The target is a WXG100 family type VII secretion target from Nocardia.

Target sequence: MSGRLESYRDLLVKASEKTGEVRDGINGVVNTFTAQADSLGTPWGNDSLGNQFANGDQGYLASKKNILEGASNMAGTFANFSQSQKDSADELERTEEANRQGFQQAAQ

Starting antibody, VH and VL, each chain numbered sequentially: VH: EVQLQQSGADLVKPGASVKLSCTASGFFLKAGLLHWVKQRPEQGLEWIGRISPVNGQAKYDPKFQGKATITTDTSSNTAYLQLSSLTSEDTAVYYCASQYNHPSGALDYWGQGTSVTVSS VL: DIQMTQSPASLSASVGETVTITCRASGNIYDDLAWYQQKQGKSPQLLVYSASNLADGVPSRFSGSGSGTQYSLKINSLQPEDFGSYYCQHYKASPWTFGGGTKLEIK

Every structure and every effect on binding described here is computed, the effects coming from an interface score given by a structure prediction model; nothing has been measured.

Problem: The starting design is the first reference. What happens if VH p.Pro103Val in CDR-H3 is combined with VL p.Ala93Leu in CDR-L3?

Solution: Computed binding is essentially unchanged, so the reference stays. VH Pro103 packs on target Gly20 and Asp24; Val103 keeps Gly20 and reaches Asp24 through a backbone hydrogen bond. VL Leu93 packs on target Asp90, just as Ala93 does. A larger greasy side chain probably gains little beside a charged aspartate.

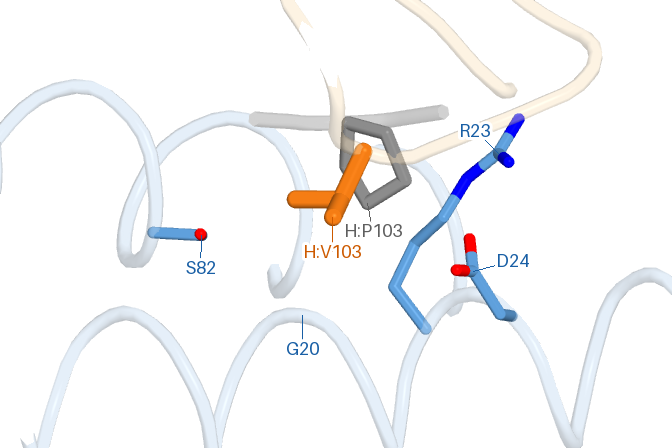
Close-up of VH p.Pro103Val near target Gly20, Arg23, Asp24 and Ser82, with the old side chain in gray, the new one in orange and the target's residues in blue. The close-ups each come from a single predicted structure, whose polar contacts are dashed; a bond that most other predictions lack is treated as absent in the text.

Problem: What do VH p.Val54Leu in CDR-H2 and VH p.Tyr100Asn in CDR-H3 do together?

Solution: This variant is predicted to bind better and becomes the reference, with both mutations carried forward. Val54 packs only on target Gly76, whereas Leu54 also covers Asn73 and Thr77, probably because its side chain is longer. Tyr100 gives up its packing on target Asn27 and its backbone hydrogen bond to Arg23, and Asn100 holds no steady contact here. The pair was tested together, so the gain can't be divided.

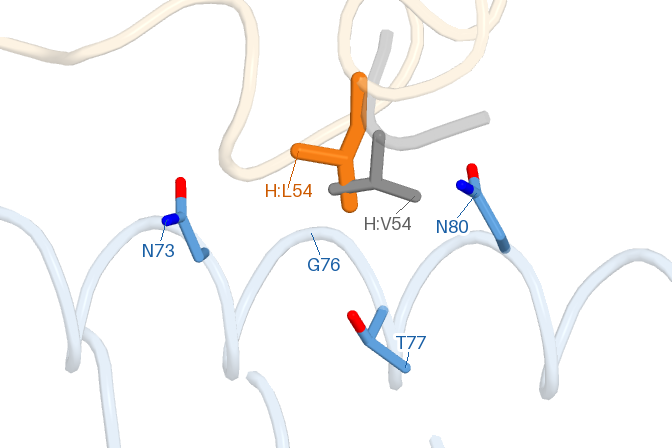
Close-up of VH p.Val54Leu near target Asn73, Gly76, Thr77 and Asn80.

Problem: How does the new reference respond to VH p.Ser52Asp in CDR-H2 with VL p.Tyr30Arg in CDR-L1?

Solution: It is predicted to bind much worse, and the reference stands. Yet the local contacts look sound: Asp52 keeps the hydrogen bond to target Asn80, and VL Arg30 forms a salt bridge with Glu93 in place of Tyr30's hydrogen bond, though it drops the packing on Arg9. Elsewhere VH Lys30 loses its salt bridge with target Glu69. That lost charge pair may contribute, but the contacts don't account for so large a drop.

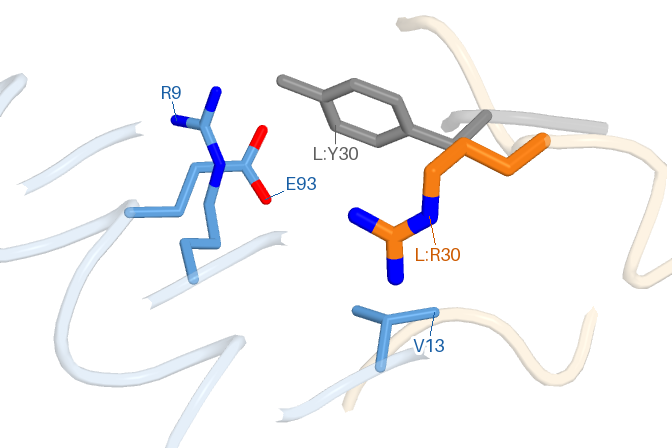
Close-up of VL p.Tyr30Arg near target Arg9, Val13 and Glu93.

Problem: Three VH loops change at once: p.Gly32Tyr in CDR-H1, p.Arg50Asn in CDR-H2 and p.Gln99Met in CDR-H3. What follows?

Solution: Computed binding goes down sharply, and the variant is dropped. In the reference, Arg50 packs on target Gln83 and pairs with Asp87, Gln99 hydrogen-bonds to Gln83, and Gly32 only skims the surface. The variant's modelled pose is too uncertain to show what replaces these contacts. One possibility is that tyrosine is too bulky where a bare glycine lies close to the target.

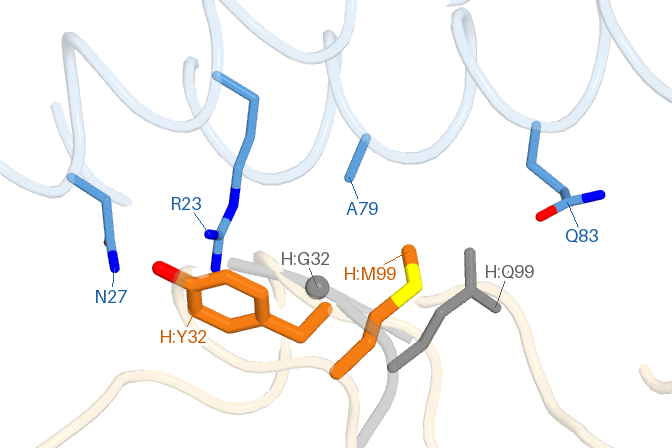
Close-up of VH p.Gly32Tyr and p.Gln99Met, the variant laid onto the earlier design's pose, near target Arg23, Asn27, Ala79 and Gln83.

Problem: What is the effect of VH p.Pro103Gly and p.Ser104Met, neighbors in CDR-H3, alongside VL p.Tyr91Gly in CDR-L3?

Solution: Computed binding goes up, and all three mutations enter the reference. Pro103 and Ser104 had little hold on the target. Now the backbone of Gly103 hydrogen-bonds to target Arg23 and Asp24, while Met104 packs on Gly20, Ala79, Ser82 and Gln83 and makes a backbone hydrogen bond to Lys86. VL Gly91 keeps the backbone bond to Lys86 that Tyr91 made. Methionine's long, non-polar side chain plausibly helps, but no single mutation is isolated.

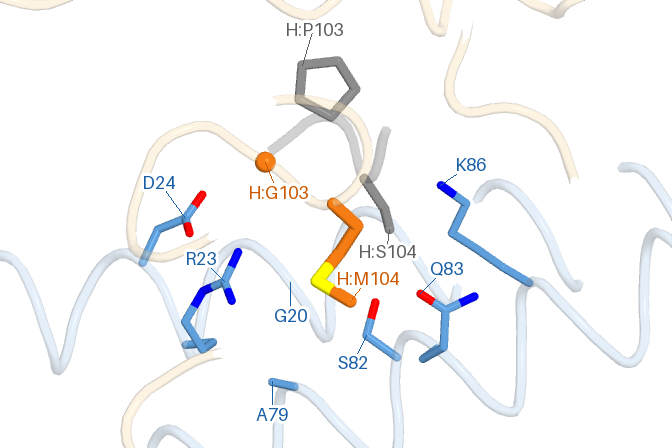
Close-up of VH p.Ser104Met and p.Pro103Gly near target Gly20, Arg23, Asp24, Ala79, Ser82, Gln83 and Lys86.

Problem: Can the reference accept VH p.Leu54Phe in CDR-H2 together with VH p.Gly103Thr in CDR-H3?

Solution: It is predicted to bind much worse, so neither mutation is kept. Phe54 packs on target Gly76 and Thr77 as Leu54 does, and adds Asn73. Thr103, however, loses both backbone hydrogen bonds, to Arg23 and Asp24, and VH Lys30 loses its salt bridge with target Glu69. Threonine's extra bulk may keep the loop from sitting as glycine does.

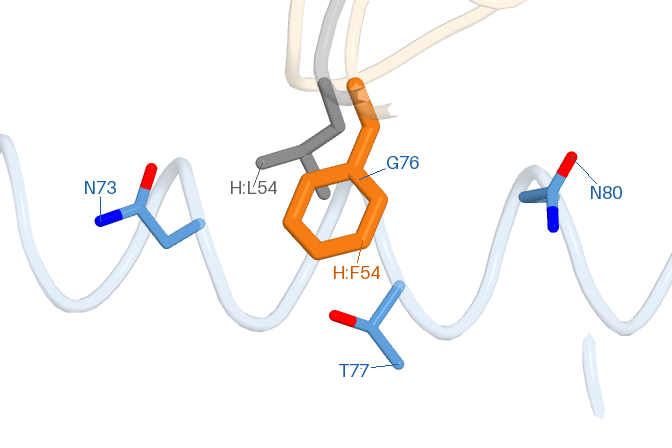
Close-up of VH p.Leu54Phe near target Asn73, Gly76, Thr77 and Asn80.

Problem: What comes of VH p.Gly32Asp in CDR-H1, p.Arg50Tyr in CDR-H2 and p.Asn100Trp in CDR-H3?

Solution: Computed binding goes down, leaving the reference in place. Asp32 gains a salt bridge with target Arg23. Tyr50 still packs on Gln83 but can't pair with Asp87, a role VH Lys59 takes up. Asn100 in the reference packs on target Asn27 and makes backbone hydrogen bonds to Arg23 and Asn27; Trp100 loses the one to Arg23. Met104 also leaves Gln83, perhaps because the large tryptophan disturbs the loop.

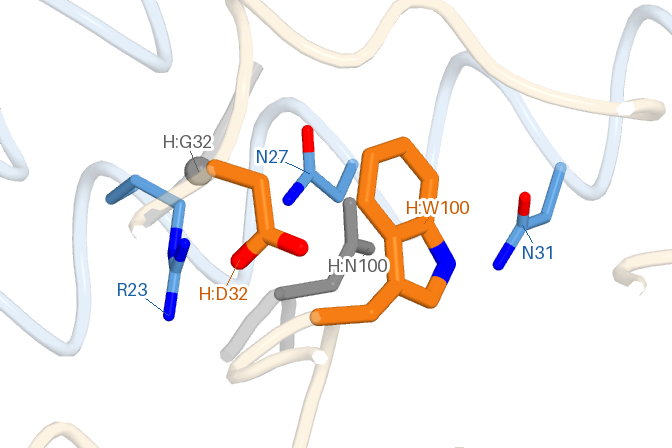
Close-up of VH p.Asn100Trp and p.Gly32Asp near target Arg23, Asn27 and Asn31.

Problem: How do VH p.Asn101Ile and p.Tyr109Lys, both in CDR-H3, affect the reference?

Solution: The variant is predicted to bind worse and is set aside. Asn101 packs on target Asp24, while Ile101 hardly meets it. Tyr109 hydrogen-bonds to target Asn31, and Lys109 finds no steady partner. A non-polar isoleucine is probably a poor match for a charged aspartate.

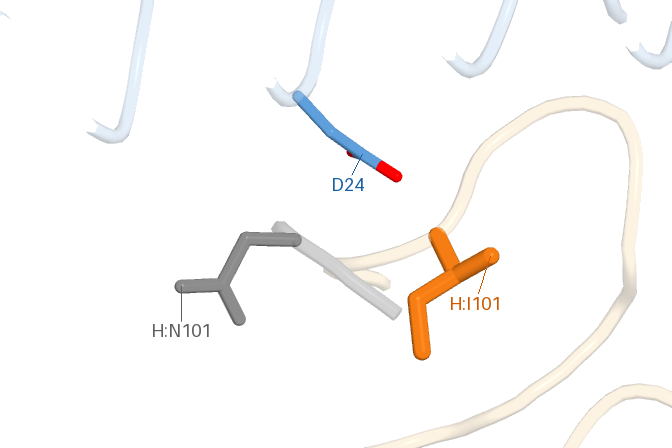
Close-up of VH p.Asn101Ile near target Asp24, the old binder laid onto the new pose.

Problem: What if VH p.Asn55Lys in CDR-H2, VH p.Asn100Arg in CDR-H3 and VL p.Asp32Trp in CDR-L1 are introduced together?

Solution: Computed binding falls a long way, and the reference is unchanged. Lys55 does pack on target Asn80, which Asn55 only grazes. But Arg100 loses every contact Asn100 had with target Arg23 and Asn27, possibly because two arginines repel. VL Trp32 packs on Val13 and Lys86, giving up Asp32's salt bridge with Lys86.

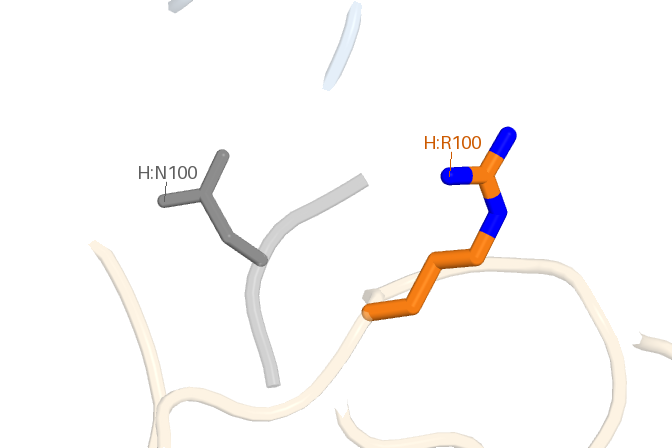
Close-up of VH p.Asn100Arg, the old binder laid onto the new pose, with no target residue close enough to be drawn.

Problem: Within CDR-H3, what do VH p.Asn100Phe and p.Met104Ser do?

Solution: They are predicted to bind worse as a pair, and the reference holds. Phe100 retains Asn100's contacts with target Arg23 and Asn27. Ser104 keeps the backbone hydrogen bond to Lys86 but none of Met104's packing on Gly20, Ala79, Ser82 and Gln83. Serine is likely too small and polar to fill that space.

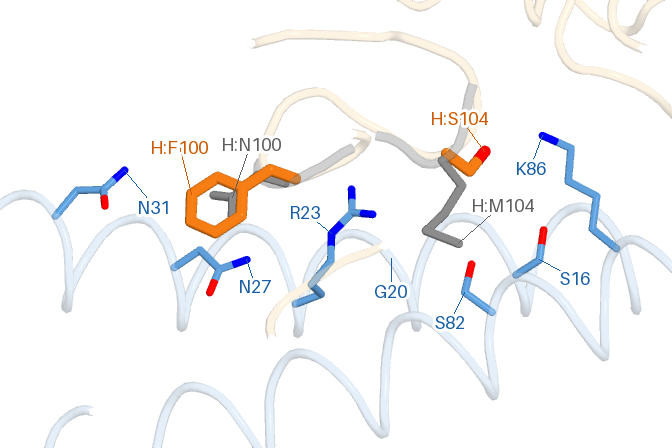
Close-up of VH p.Met104Ser and p.Asn100Phe near target Ser16, Gly20, Arg23, Asn27, Asn31, Ser82 and Lys86.

Problem: VH p.Asn100Tyr and p.Asn101Gly in CDR-H3 are joined by VL p.Gly91Tyr in CDR-L3. Does the reference change?

Solution: No; computed binding goes down. Tyr100 keeps Asn100's contacts and adds packing and a hydrogen bond to target Asn31. VL Tyr91 preserves the backbone bond to Lys86. Against that, Gly101 barely meets Asp24, presumably for want of a side chain, and Met104 loses its backbone bond to Lys86.

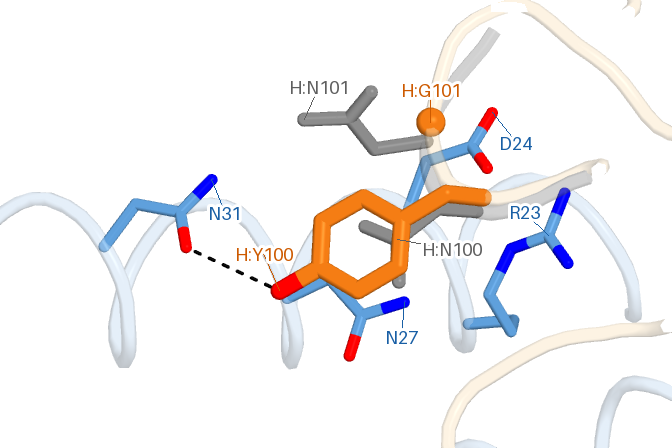
Close-up of VH p.Asn100Tyr and p.Asn101Gly near target Arg23, Asp24, Asn27 and Asn31.

Problem: What happens when VH p.Arg50Glu in CDR-H2 reverses a charge and VL p.Asp32Thr in CDR-L1 removes one?

Solution: Computed binding stays about level, and the reference is retained. Two salt bridges vanish: Arg50 with target Asp87, and VL Asp32 with Lys86. Glu50 hardly meets Gln83, and VL Thr32 has no steady contact. VH Lys59 now pairs with Asp87, which may cushion the loss.

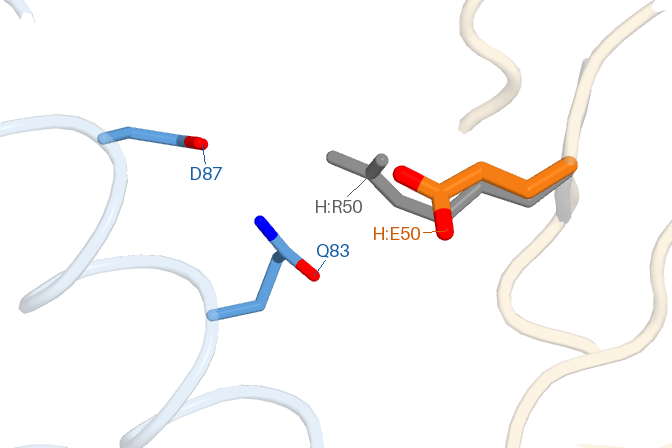
Close-up of VH p.Arg50Glu near target Gln83 and Asp87.

Problem: How does the reference take VH p.Ser52Gly in CDR-H2 with VH p.Gly105Lys in CDR-H3?

Solution: It is predicted to bind much worse, and both mutations are discarded. Ser52 hydrogen-bonds to target Asn80, and Gly105 lies near Lys86. The variant's pose can't be modelled reliably, so its new contacts are unknown. Lys105 would bring a positive charge close to another, a plausible source of trouble.

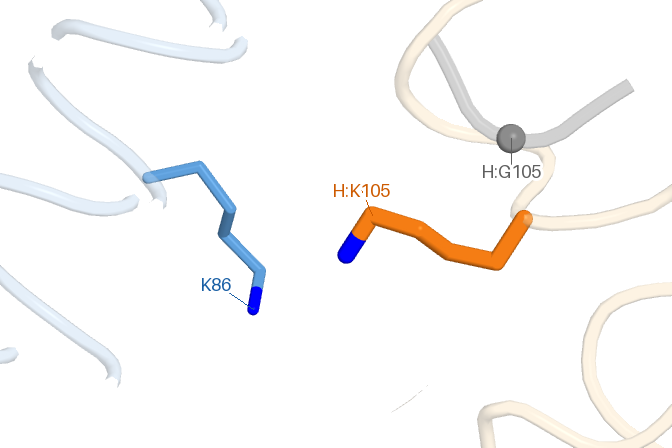
Close-up of VH p.Gly105Lys near target Lys86.

Problem: What is the result of VH p.Ala31Ile in CDR-H1, VH p.His102Phe in CDR-H3 and VL p.Tyr30Arg in CDR-L1?

Solution: Computed binding drops steeply, so the reference remains. Phe102 gains a good deal, packing on target Gly20, Arg23, Ala79 and Ser82 where His102 only brushes Asp24. Ile31 still packs on Ser72, but VH Phe28 loses Leu68 and Glu69, perhaps pushed aside by the bulkier neighbor. VL Arg30 loses Tyr30's hydrogen bonds to Arg9 and Glu93 and sits near the like-charged Arg9.

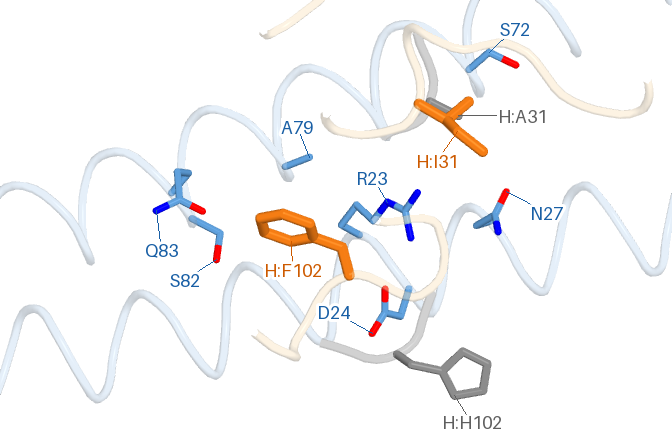
Close-up of VH p.Ala31Ile and p.His102Phe near target Arg23, Asp24, Asn27, Ser72, Ala79, Ser82 and Gln83.

Problem: And VH p.Asn100Phe with p.Asn101Ser in CDR-H3, plus VL p.Tyr30Arg in CDR-L1?

Solution: The predicted effect is close to nil, and the reference is kept. Phe100 holds Asn100's contacts and adds packing on target Asn31, while Ser101 only lightly touches Asp24. VL Arg30 again lies near Arg9 but forms a salt bridge with Glu93, an attraction that may offset the repulsion.

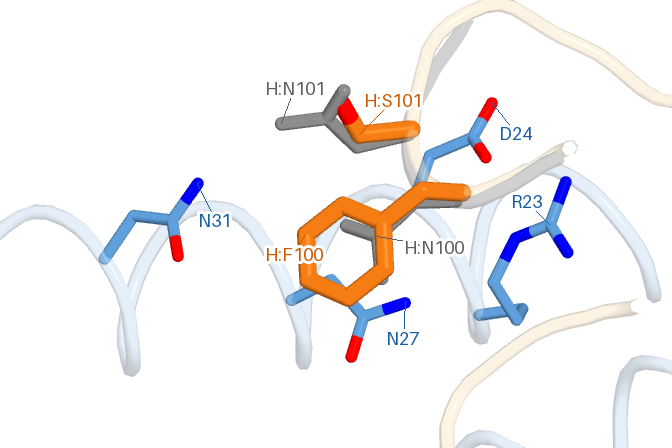
Close-up of VH p.Asn100Phe and p.Asn101Ser near target Arg23, Asp24, Asn27 and Asn31.

Problem: In CDR-H1, what do VH p.Phe28Gly and p.Ala31Asn do to the reference?

Solution: Together they are predicted to bind much worse, and neither is adopted. Phe28 packs on target Leu68, Glu69 and Ser72; Gly28 touches nothing steadily. Asn31 gains hydrogen bonds to Asn27 and Ser72 and packing on Ala75. Those polar gains probably can't replace the lost aromatic surface.

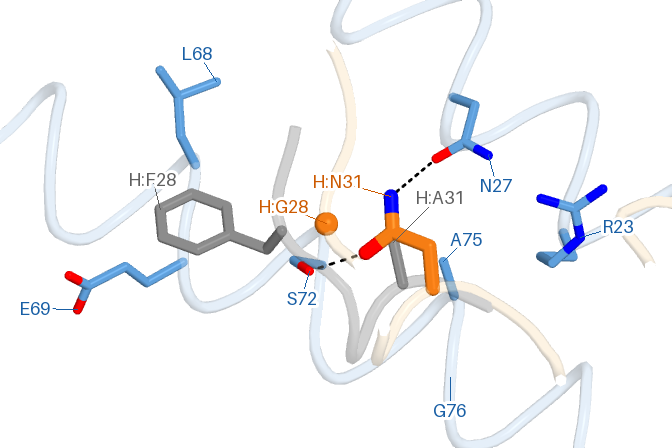
Close-up of VH p.Ala31Asn and p.Phe28Gly near target Arg23, Asn27, Leu68, Glu69, Ser72, Ala75 and Gly76.

Problem: What follows from VH p.Leu33Ile in CDR-H1 with p.Asn100Tyr and p.Met104Ser in CDR-H3?

Solution: Computed binding goes down, and the reference is not replaced. Ile33 packs on target Ala79 instead of Gln83. Tyr100 again adds contacts with Asn31. Ser104 keeps only the backbone bond to Lys86, and the missing methionine packing is a likely, though not isolated, cause.

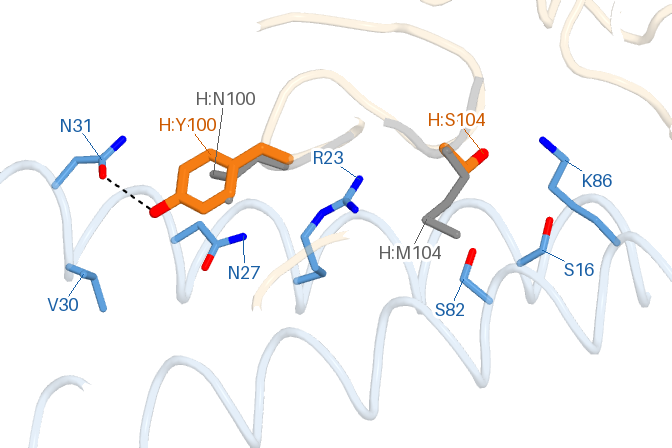
Close-up of VH p.Asn100Tyr and p.Met104Ser near target Ser16, Arg23, Asn27, Val30, Asn31, Ser82 and Lys86.

Problem: What do VH p.Leu54Val in CDR-H2, VH p.Met104Ser in CDR-H3 and VL p.Gly91Tyr in CDR-L3 do in combination?

Solution: The variant is predicted to bind worse, and the reference survives. Val54 reaches target Asn73 and Gly76 but not Thr77, as might be expected of a shorter side chain. Ser104 loses all steady contact, including the backbone bond to Lys86, while VL Tyr91 keeps its own.

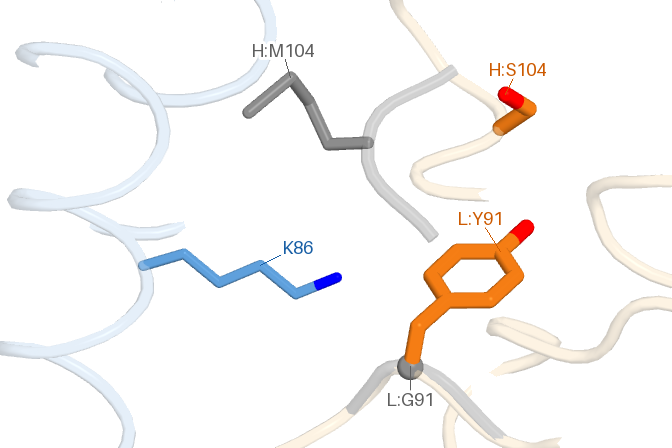
Close-up of VH p.Met104Ser and VL p.Gly91Tyr near target Lys86, the old binder laid onto the new pose.

The best design overall carries VH p.Val54Leu, p.Tyr100Asn, p.Pro103Gly and p.Ser104Met with VL p.Tyr91Gly, and is predicted to bind much better than the starting antibody, though confidence in its modelled interface is only moderate: VH: EVQLQQSGADLVKPGASVKLSCTASGFFLKAGLLHWVKQRPEQGLEWIGRISPLNGQAKYDPKFQGKATITTDTSSNTAYLQLSSLTSEDTAVYYCASQNNHGMGALDYWGQGTSVTVSS VL: DIQMTQSPASLSASVGETVTITCRASGNIYDDLAWYQQKQGKSPQLLVYSASNLADGVPSRFSGSGSGTQYSLKINSLQPEDFGSYYCQHGKASPWTFGGGTKLEIK

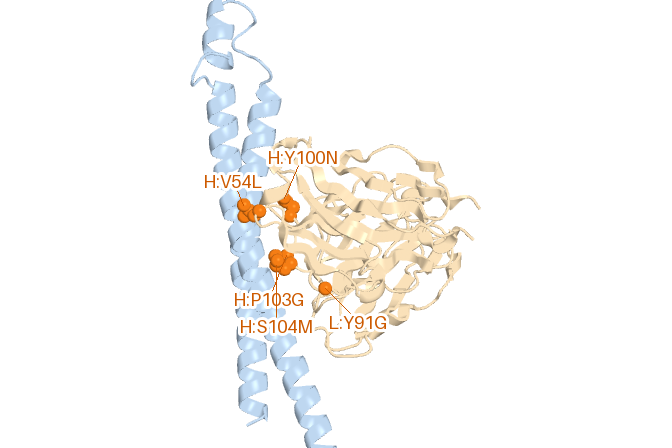
The whole final complex, with the target in pale blue, the binder in pale orange and the side chains that differ from the start as orange spheres.

Problem: What, then, does this target want from a binder?

Solution: The predictions favor a helical surface covered mainly by VH. At position 104 they favor a long, non-polar side chain such as methionine over target Gly20, Ala79, Ser82 and Gln83; all three variants with serine there are predicted to bind worse, always alongside other mutations. Leucine suits position 54, with valine and phenylalanine both appearing in poorer combinations. Glycine at 103 lets the backbone meet Arg23 and Asp24. An aromatic at 28 covers Leu68, and Lys30 can pair with Glu69.

Some positions look forgiving. Asn100 gives way to phenylalanine without a clear loss in one combination, though arginine, near target Arg23, is best avoided. Asn101 is the better-supported choice beside Asp24, although serine comes out level once. Arg50 can pair with Asp87, but its loss is tolerated in one variant. In VL, Lys92 offers positive charge to Asp90 and Glu93, Asp32 pairs with Lys86 without proving essential, and Tyr30 is a safer choice than arginine, whose results are mixed. The predictions also advise against bulk at VH Gly32 and a positive charge at Gly105, though neither was tested alone.